Design notebook: a nanobody against an antitoxin domain from Subtercola boreus

A tryptophan in a loop, with a glycine before it and an aspartate after it, was the most distinctive feature of the site studied here. Its broad aromatic ring offered a binder a surface to pack against, and the loop's backbone offered polar groups. The site belonged to an antitoxin Xre/MbcA/ParS-like toxin-binding domain-containing protein from Subtercola boreus, and the binder was a nanobody, a single antibody domain that reaches its target mainly through three loops, CDR1, CDR2 and CDR3. Structures and outcomes alike were computed, not measured: each effect came from comparing how a structure prediction model rated the interfaces. Whether any of these designs truly binds is unknown.

Target sequence: MLTLPVSDPAVMGQVGALLRRRRAVKEYAAALSRARDVVSPAAAAAAQARENLIRVVRDEFGLHTSTQVATLMGSRSPGRSLASGLRTAGRLLFIRRLNAYQYPGFQFDGSGRIRPVIAPLIRLAKERGWDVEDAGLWLLSGTRYLHGDRPVDHLDNPEVVLEAAGEAWAQKW

Starting binder sequence: EVQLVESGGGLVQAGESLRLSCAASGSSIAFLFMGWYRQPPGKQREGVAAIRGLFSKLYAESVKGRFAISKANAKNTVYLQMNSLRPEDTAVYYCKVAEGRRSYWGQGTQVTVSS

Computed backbone of the complex, before any changes:
Amino acid sequence: MLTLPVSDPAVMGQVGALLRRRRAVKEYAAALSRARDVVSPAAAAAAQARENLIRVVRDEFGLHTSTQVATLMGSRSPGRSLASGLRTAGRLLFIRRLNAYQYPGFQFDGSGRIRPVIAPLIRLAKERGWDVEDAGLWLLSGTRYLHGDRPVDHLDNPEVVLEAAGEAWAQKW
Amino acid sequence: EVQLVESGGGLVQAGESLRLSCAASGSSIAFLFMGWYRQPPGKQREGVAAIRGLFSKLYAESVKGRFAISKANAKNTVYLQMNSLRPEDTAVYYCKVAEGRRSYWGQGTQVTVSS
């Protein structure tokens, strides 16, 4: 005999009403639902926007694993600890993927060094209450503070990018 | 210029729920600062909940665990789900969107919670 536990309000009437009232695909059915990944339209749209930007990063600049970062930075015996240490110290931007981190390629120069703008940008994001992943993806968006240009296209000019971020992230609540 | 239209306010009893909506027009809200503020009777406007970027959410201590902010970028709309409402949540609720230093405010929607 199946139970209808605390995943309710799963009283049979409430379950039926919830399912029946899944209007405009904005609702979800929680009770008997086996589709544990059913998400609201708003949450699905947000997830798609994030994935679109991650795809731009991957296709245009590359996304590197921890081992690939070590190789790119000149390690002859690349492991995962170099990238992880830099990330934890606030020196690398990252994208969270399941049980792993990936590292946007745009933050490295042609010599495999981290661009000077990256650490200050991460500090500014934390100071302004921005999630570091969001701050990194923001670099792909045209901003009025660069006359519509993307900050990612100006990373060799730290002052310009940091000023634009300072303006764009200035709103306090 | 961004224009904001709030809806969803009303009169409810303590313990009930309301969902406020704020529809934006004029530009995409994907990375804009978005927040809900409220002005209780006879008091100054105060912050309630906000979103920065795609994920980062902030809540006033008095509403944590009861209110949830979200946004639907495809609909250019931000929402405030208000659960377990209390008489002290009575206020005019305002939506704010900010693009850098430029802020845009809605006209407000009244929420009244009777005991």

Numbering ran sequentially along each chain as shown. The tryptophan was the target's W130. Near it lay acidic residues (D131, E133, D134) and the hydrophobic L53 and L137. Elsewhere on the site were R144, E167, Q171 and a second tryptophan, W173, at the chain's end. The starting binder was the first parent sequence, and the model could not place it on the target with confidence.

The first design joined S56L in CDR2 with G100S in CDR3. Were the binder to take on S56L/G100S, the predicted result would be a loss of binding. Neither the parent sequence nor the design had a reliable modelled pose, so no contacts could explain the drop, and the pair could not be separated. The parent sequence stayed as it was.

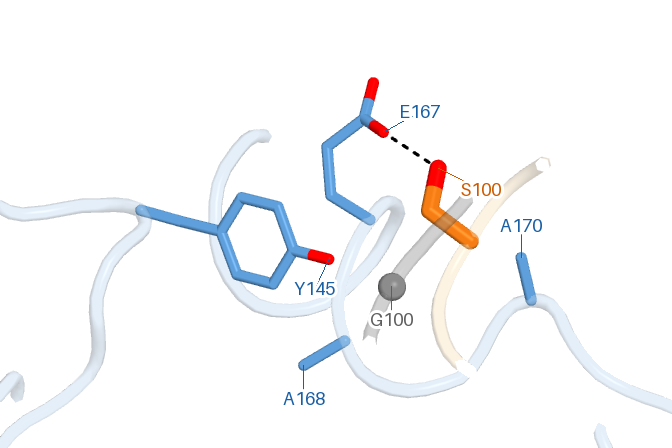
Close-up of G100S, with the old side chain gray, the new one orange and the target's Y145, E167, A168 and A170 blue. The close-ups each come from a single predicted structure, whose polar contacts are dashed; the description keeps to bonds found in a majority of the models.

The second design paired F31Y in CDR1 with R52K in CDR2. One would expect the F31Y/R52K variant, compared with the parent sequence, to bind the target just as tightly. Both changes were mild: tyrosine kept the aromatic ring and added a hydroxyl, and lysine kept the positive charge. That may be why little changed, though without a trustworthy pose the contacts could not confirm it. The mutations were not carried forward.

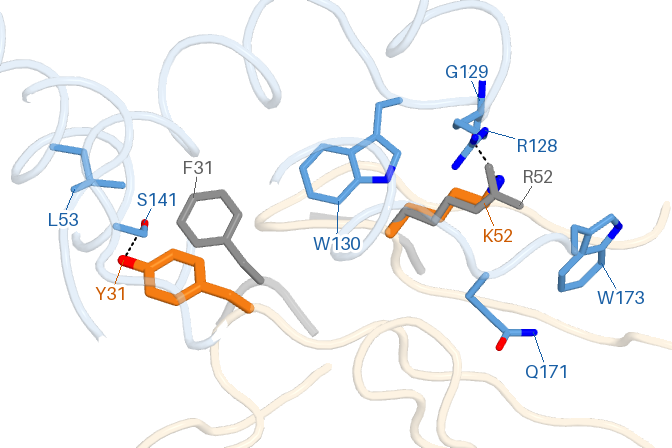
Close-up of R52K and F31Y, with the target's L53, R128, G129, W130, S141, Q171 and W173 drawn.

The next design carried one mutation, R102D, late in CDR3. Under R102D, predicted binding to the target was better. The parent sequence had offered no dependable contacts at this position, whereas the new D102 was modelled in a salt bridge with the target's R144. The likely reason was charge: an aspartate attracts an arginine, while the former arginine would have repelled it. R102D was carried forward into the parent sequence.

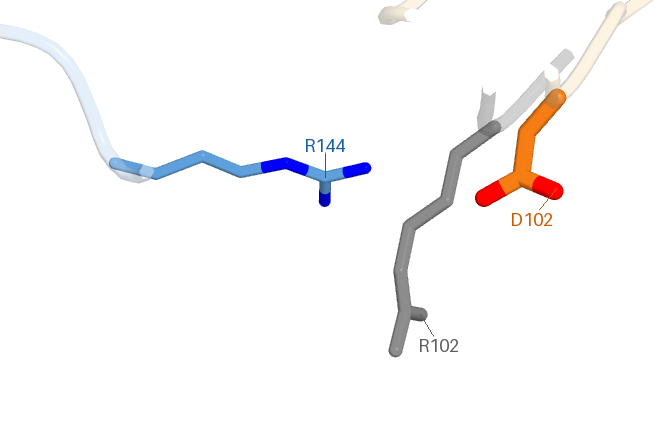
Close-up of R102D, with the target's R144 drawn.

Two more CDR3 residues were then changed together, R101Y and S103Y. Our model suggested that R101Y/S103Y did not affect recognition of the target. In the parent sequence, R101 formed a salt bridge with the target's E167 and packed on A170, while S103 hydrogen-bonded to Q171. Y101 kept only the packing on A170, Y103 made no lasting contact, and the binder's K96 no longer packed on Q171. The contacts did not explain why these losses carried no predicted cost. The parent sequence was kept.

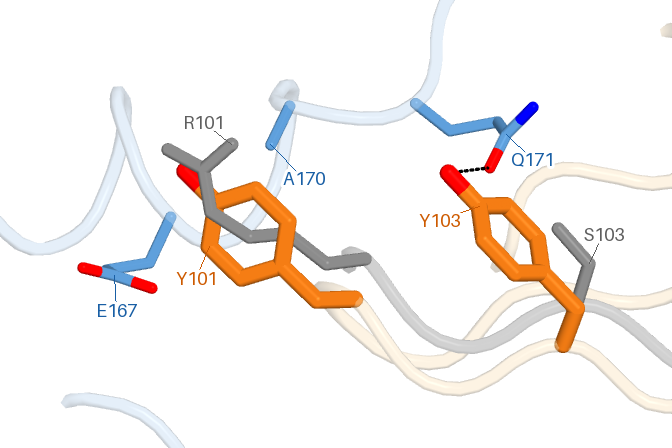
Close-up of R101Y and S103Y, with the target's E167, A170 and Q171 drawn.

L58V trimmed a side chain at the far end of CDR2. Our calculations indicated that L58V was neutral toward complex formation with the target. L58 had packed on the target's W173, and V58 did the same. Both side chains are hydrophobic, so either could plausibly serve against an aromatic ring. The parent sequence kept its leucine.

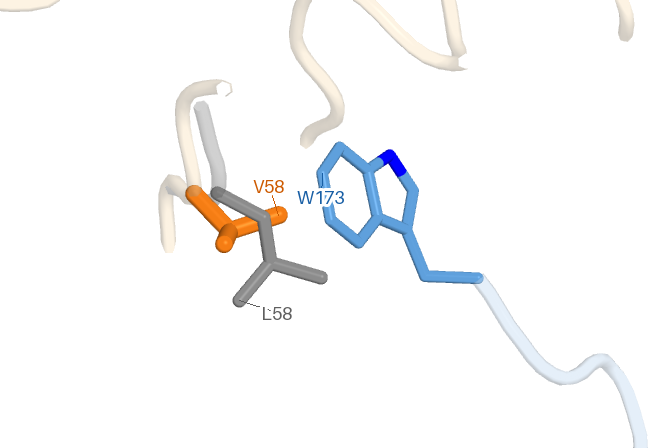
Close-up of L58V, with the target's W173 drawn.

G53K put a long, charged side chain in the middle of CDR2. Were the binder to take on G53K, the predicted result would be a loss of binding. G53 had made only slight contact with the target's W130 and D134, and with lysine the model lost its confident placement altogether. Lysine's charge should have suited D134, so its bulk was the likelier problem, although no contacts remained to test that. The mutation was dropped.

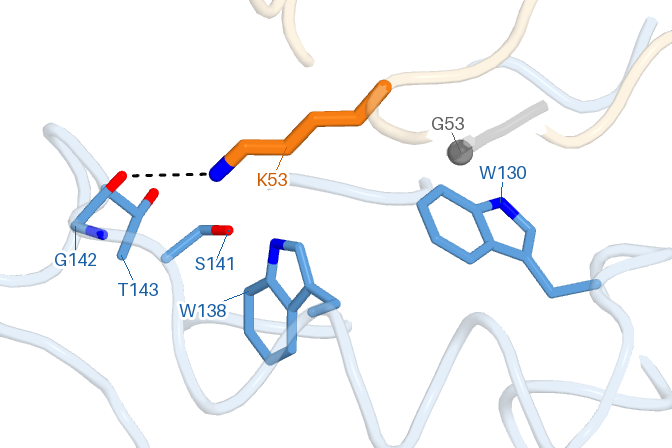
Close-up of G53K, with the target's W130, W138, S141, G142 and T143 drawn.

The same glycine was changed again, this time to serine and alongside a neighbor: G53S/F55L. One would expect the G53S/F55L variant, compared with the parent sequence, to bind the target just as tightly. S53 packed on the target's W130 and D134 and hydrogen-bonded to D134. Against that, F55 had packed on R50 and D134 and given D134 a backbone hydrogen bond, while L55 kept only a faint touch on D134. The binder's S56 also lost its hydrogen bond to D134. Gains and losses may have offset each other, but the pair hid the effect of each mutation. The parent sequence went on unchanged.

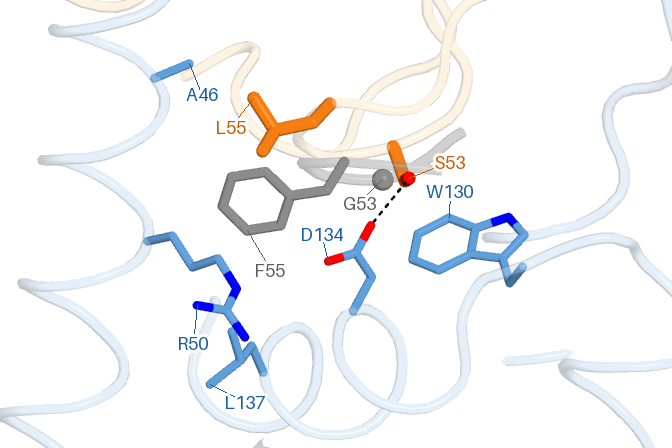
Close-up of F55L and G53S, with the target's A46, R50, W130, D134 and L137 drawn.

A98G removed a methyl group from CDR3. Under A98G, predicted binding to the target was better. A98 had packed on the target's Q171, and G98 made only light contact there; K96 stopped packing on Q171 as well. In exchange, G100 and D102 each gained a backbone hydrogen bond to Q171, and R52 in CDR2 gained a hydrogen bond to the backbone of G129. The smaller, more flexible glycine may have let the loop settle into these polar contacts. A98G joined the parent sequence.

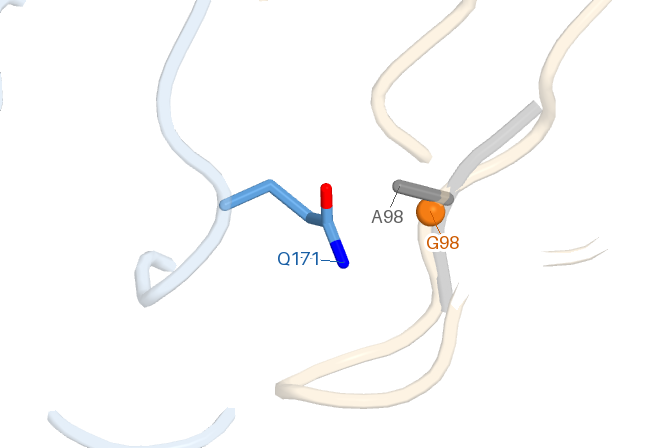
Close-up of A98G, with the target's Q171 drawn.

S28N in CDR1 was then combined with R52K, a CDR2 mutation already tried in other company. Our model suggested that S28N/R52K enhanced recognition of the target. Position 28 made no lasting contact with either residue. R52 had hydrogen-bonded to the backbone of the target's R128 and G129 and packed on G129 and W130; K52 kept the bond to R128 and the packing on W130. The binder's F55 also came to pack on D131. Lysine preserved the positive charge and part of the old network, but the contacts did not clearly account for the gain, and neither mutation could be credited alone. Both were carried forward.

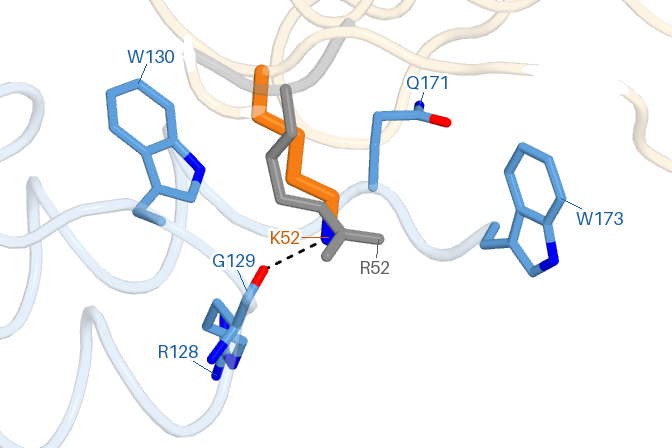
Close-up of R52K, with the target's R128, G129, W130, Q171 and W173 drawn.

F33W in CDR1 was paired with G100N in CDR3. Our calculations indicated that F33W/G100N disfavored complex formation with the target. W33 still packed on the target's Q171 and W173, as F33 had, and added K172. N100 kept the backbone hydrogen bond to Q171 and packed on E167, and K52 gained a hydrogen bond to the backbone of G129. Yet E99 lost its backbone hydrogen bond to R144, D102 its salt bridge with R144, and S103 its hydrogen bond to Q171. The lost polar contacts plausibly outweighed the added packing, though which mutation was to blame stayed open. The parent sequence was retained.

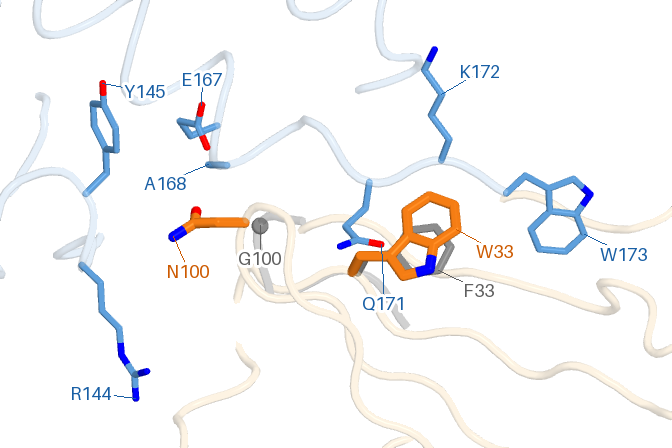
Close-up of G100N and F33W, with the target's R144, Y145, E167, A168, Q171, K172 and W173 drawn.

S56Q lengthened a small polar side chain in CDR2. Were the binder to take on S56Q, the predicted result would be a loss of binding. S56 had packed on the target's W130, hydrogen-bonded to the backbone of D131, and bonded to D134 through both its side chain and its backbone. Q56 reached the backbone of G129 and D131 and packed on D131, but lost W130 and D134. The neighboring F55 also gave up its packing on D131, E133 and D134. The longer side chain probably could not fit as serine had. The serine stayed.

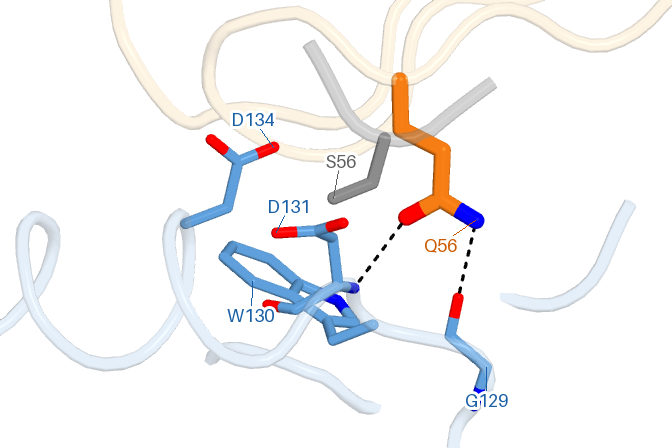
Close-up of S56Q, with the target's G129, W130, D131 and D134 drawn.

L54M exchanged one hydrophobic CDR2 side chain for another. One would expect the L54M variant, compared with the parent sequence, to bind the target more tightly. L54 had contributed a backbone hydrogen bond to the target's D134. M54 kept it and also packed on A49 and L53, while the binder's F55 gained packing on L137. Methionine's longer, flexible side chain may have reached this nonpolar surface more easily. L54M entered the parent sequence.

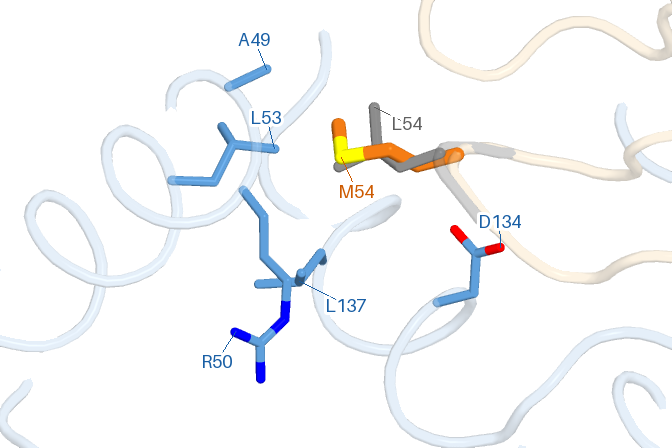
Close-up of L54M, with the target's A49, R50, L53, D134 and L137 drawn.

S56N returned to the CDR2 serine with a shorter amide than glutamine. Under S56N, predicted binding to the target was much worse. All of the serine's contacts with the target's W130, D131 and D134 vanished, leaving N56 a single hydrogen bond to the backbone of G129. K52 stopped packing on W130, and F55 lost E133 and D134. As with glutamine, the bulkier amide seemed unable to replace the compact hydroxyl. The parent sequence kept S56.

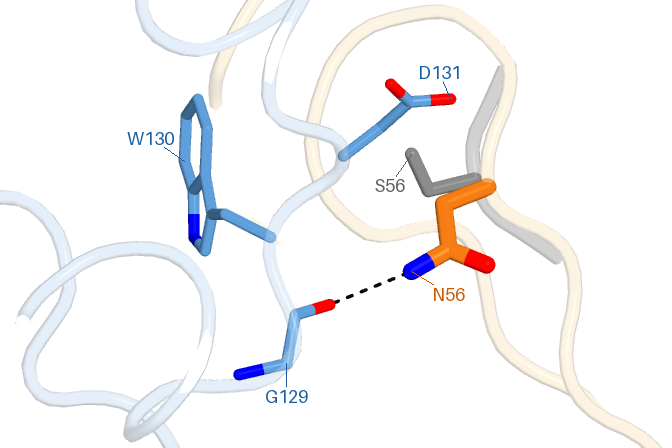
Close-up of S56N, the old binder laid onto the new pose, with the target's G129, W130 and D131 drawn.

K96W placed a large aromatic ring at the start of CDR3. Our model suggested that K96W hindered recognition of the target. K96 had hydrogen-bonded to the target's Q171; W96 packed on Q171 and W173 instead. F33 gained packing on W130 and K172, and M54 on L137, but F31 lost W130, F55 lost L137, and S56 lost its backbone hydrogen bond to D134. The added aromatic packing apparently did not repay the polar contacts and the disturbance in the other loops. The lysine was retained.

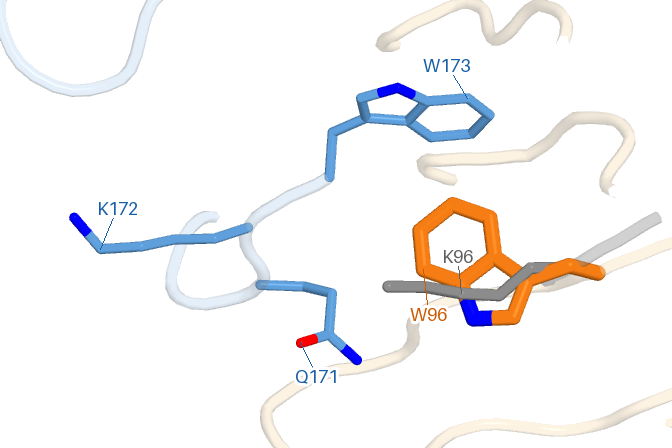
Close-up of K96W, with the target's Q171, K172 and W173 drawn.

G100N was then tested by itself. Our calculations indicated that G100N disfavored complex formation with the target. N100 kept the glycine's backbone hydrogen bond to the target's Q171 and packed on E167, but S103 lost its hydrogen bond to Q171. A side chain at this position probably crowded the loop. The result showed that G100N was harmful in the model without F33W, whose own effect remained unknown. The parent sequence kept G100.

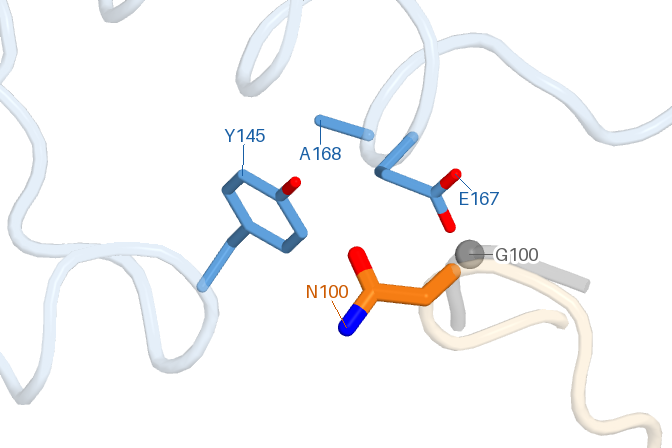
Close-up of G100N, with the target's Y145, E167 and A168 drawn.

F31L replaced a CDR1 aromatic ring with a smaller hydrophobic side chain. Were the binder to take on F31L, the predicted result would be no change in binding. F31 had packed on the target's L53, W130, L137, W138 and S141, while L31 held only L137 and W138. F33 gained packing on W130, but F55 lost L137 and S56 lost both its hydrogen bonds to D134. Leucine kept some hydrophobic contact, yet the contacts did not explain why so many losses went unpunished. The parent sequence kept F31.

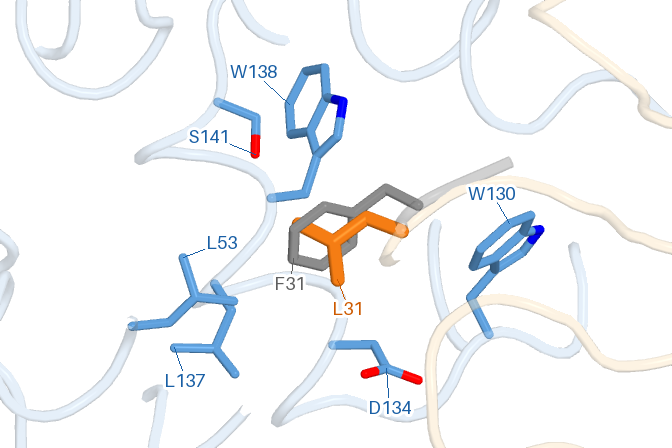
Close-up of F31L, with the target's L53, W130, D134, L137, W138 and S141 drawn.

G100I put a bulky, branched side chain on the CDR3 glycine. One would expect the G100I variant, compared with the parent sequence, to bind the target much more weakly. I100 packed on the target's A170, and E99 gained a hydrogen bond and packing with Y145. But the backbone hydrogen bonds from G100 and D102 to Q171 disappeared, as did K96's hydrogen bond to Q171 and R101's packing on A170. Isoleucine's bulk probably pushed the loop out of its favorable arrangement. The parent sequence was left unchanged.

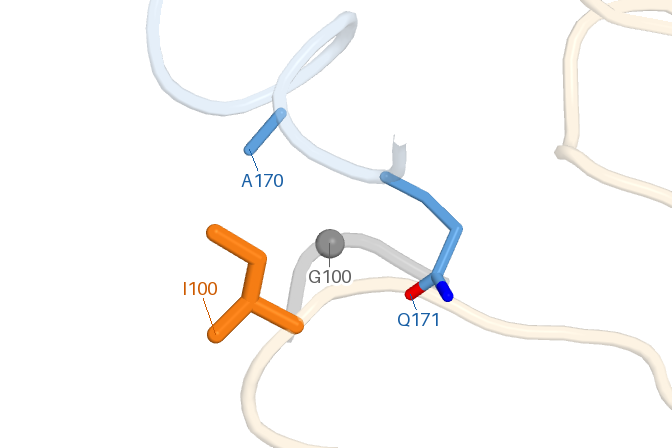
Close-up of G100I, the old binder laid onto the new pose, with the target's A170 and Q171 drawn.

The overall best design was therefore the starting binder with S28N/R52K/L54M/A98G/R102D. It was predicted to bind far better than the start, and its modelled pose was confident.

Final binder sequence: EVQLVESGGGLVQAGESLRLSCAASGSNIAFLFMGWYRQPPGKQREGVAAIKGMFSKLYAESVKGRFAISKANAKNTVYLQMNSLRPEDTAVYYCKVGEGRDSYWGQGTQVTVSS

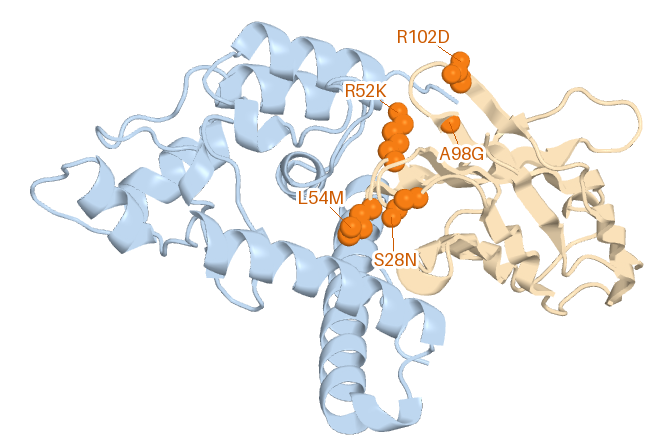
The whole final complex, with the target pale blue, the binder pale orange and the side chains that differ from the start shown as orange spheres.

Taken together, the predictions favored a binder that met this target with hydrophobic side chains from CDR1 and CDR2 and a compact, polar CDR3. Around W130, L53 and L137, they favored hydrophobic residues at 31, 54 and 55, with methionine at 54 the clearest gain. Leucine was tolerated at 31, and also at 55 when G53S came with it. Near W173, F33 and either leucine or valine at 58 supplied the packing. K52 suited the backbone around R128, although its benefit was never separated from that of S28N.

Position 56 called for a small serine beside D131 and D134; both larger amides were predicted to weaken binding. Position 53 was best left small, since lysine was unfavorable and serine was tolerated only in a pair. In CDR3, the predictions favored an acid at 102 to face R144, glycine at 98, and a lysine at 96 to reach Q171. R101 paired with E167, but its loss together with S103 carried no predicted cost, so that contact looked less critical. Above all, position 100 was best kept as glycine: asparagine alone was unfavorable, isoleucine far more so, and serine was part of a pair that also did worse. The things to avoid were bulk at 53, 56 and 100, a tryptophan at 96, and a positive charge facing R144.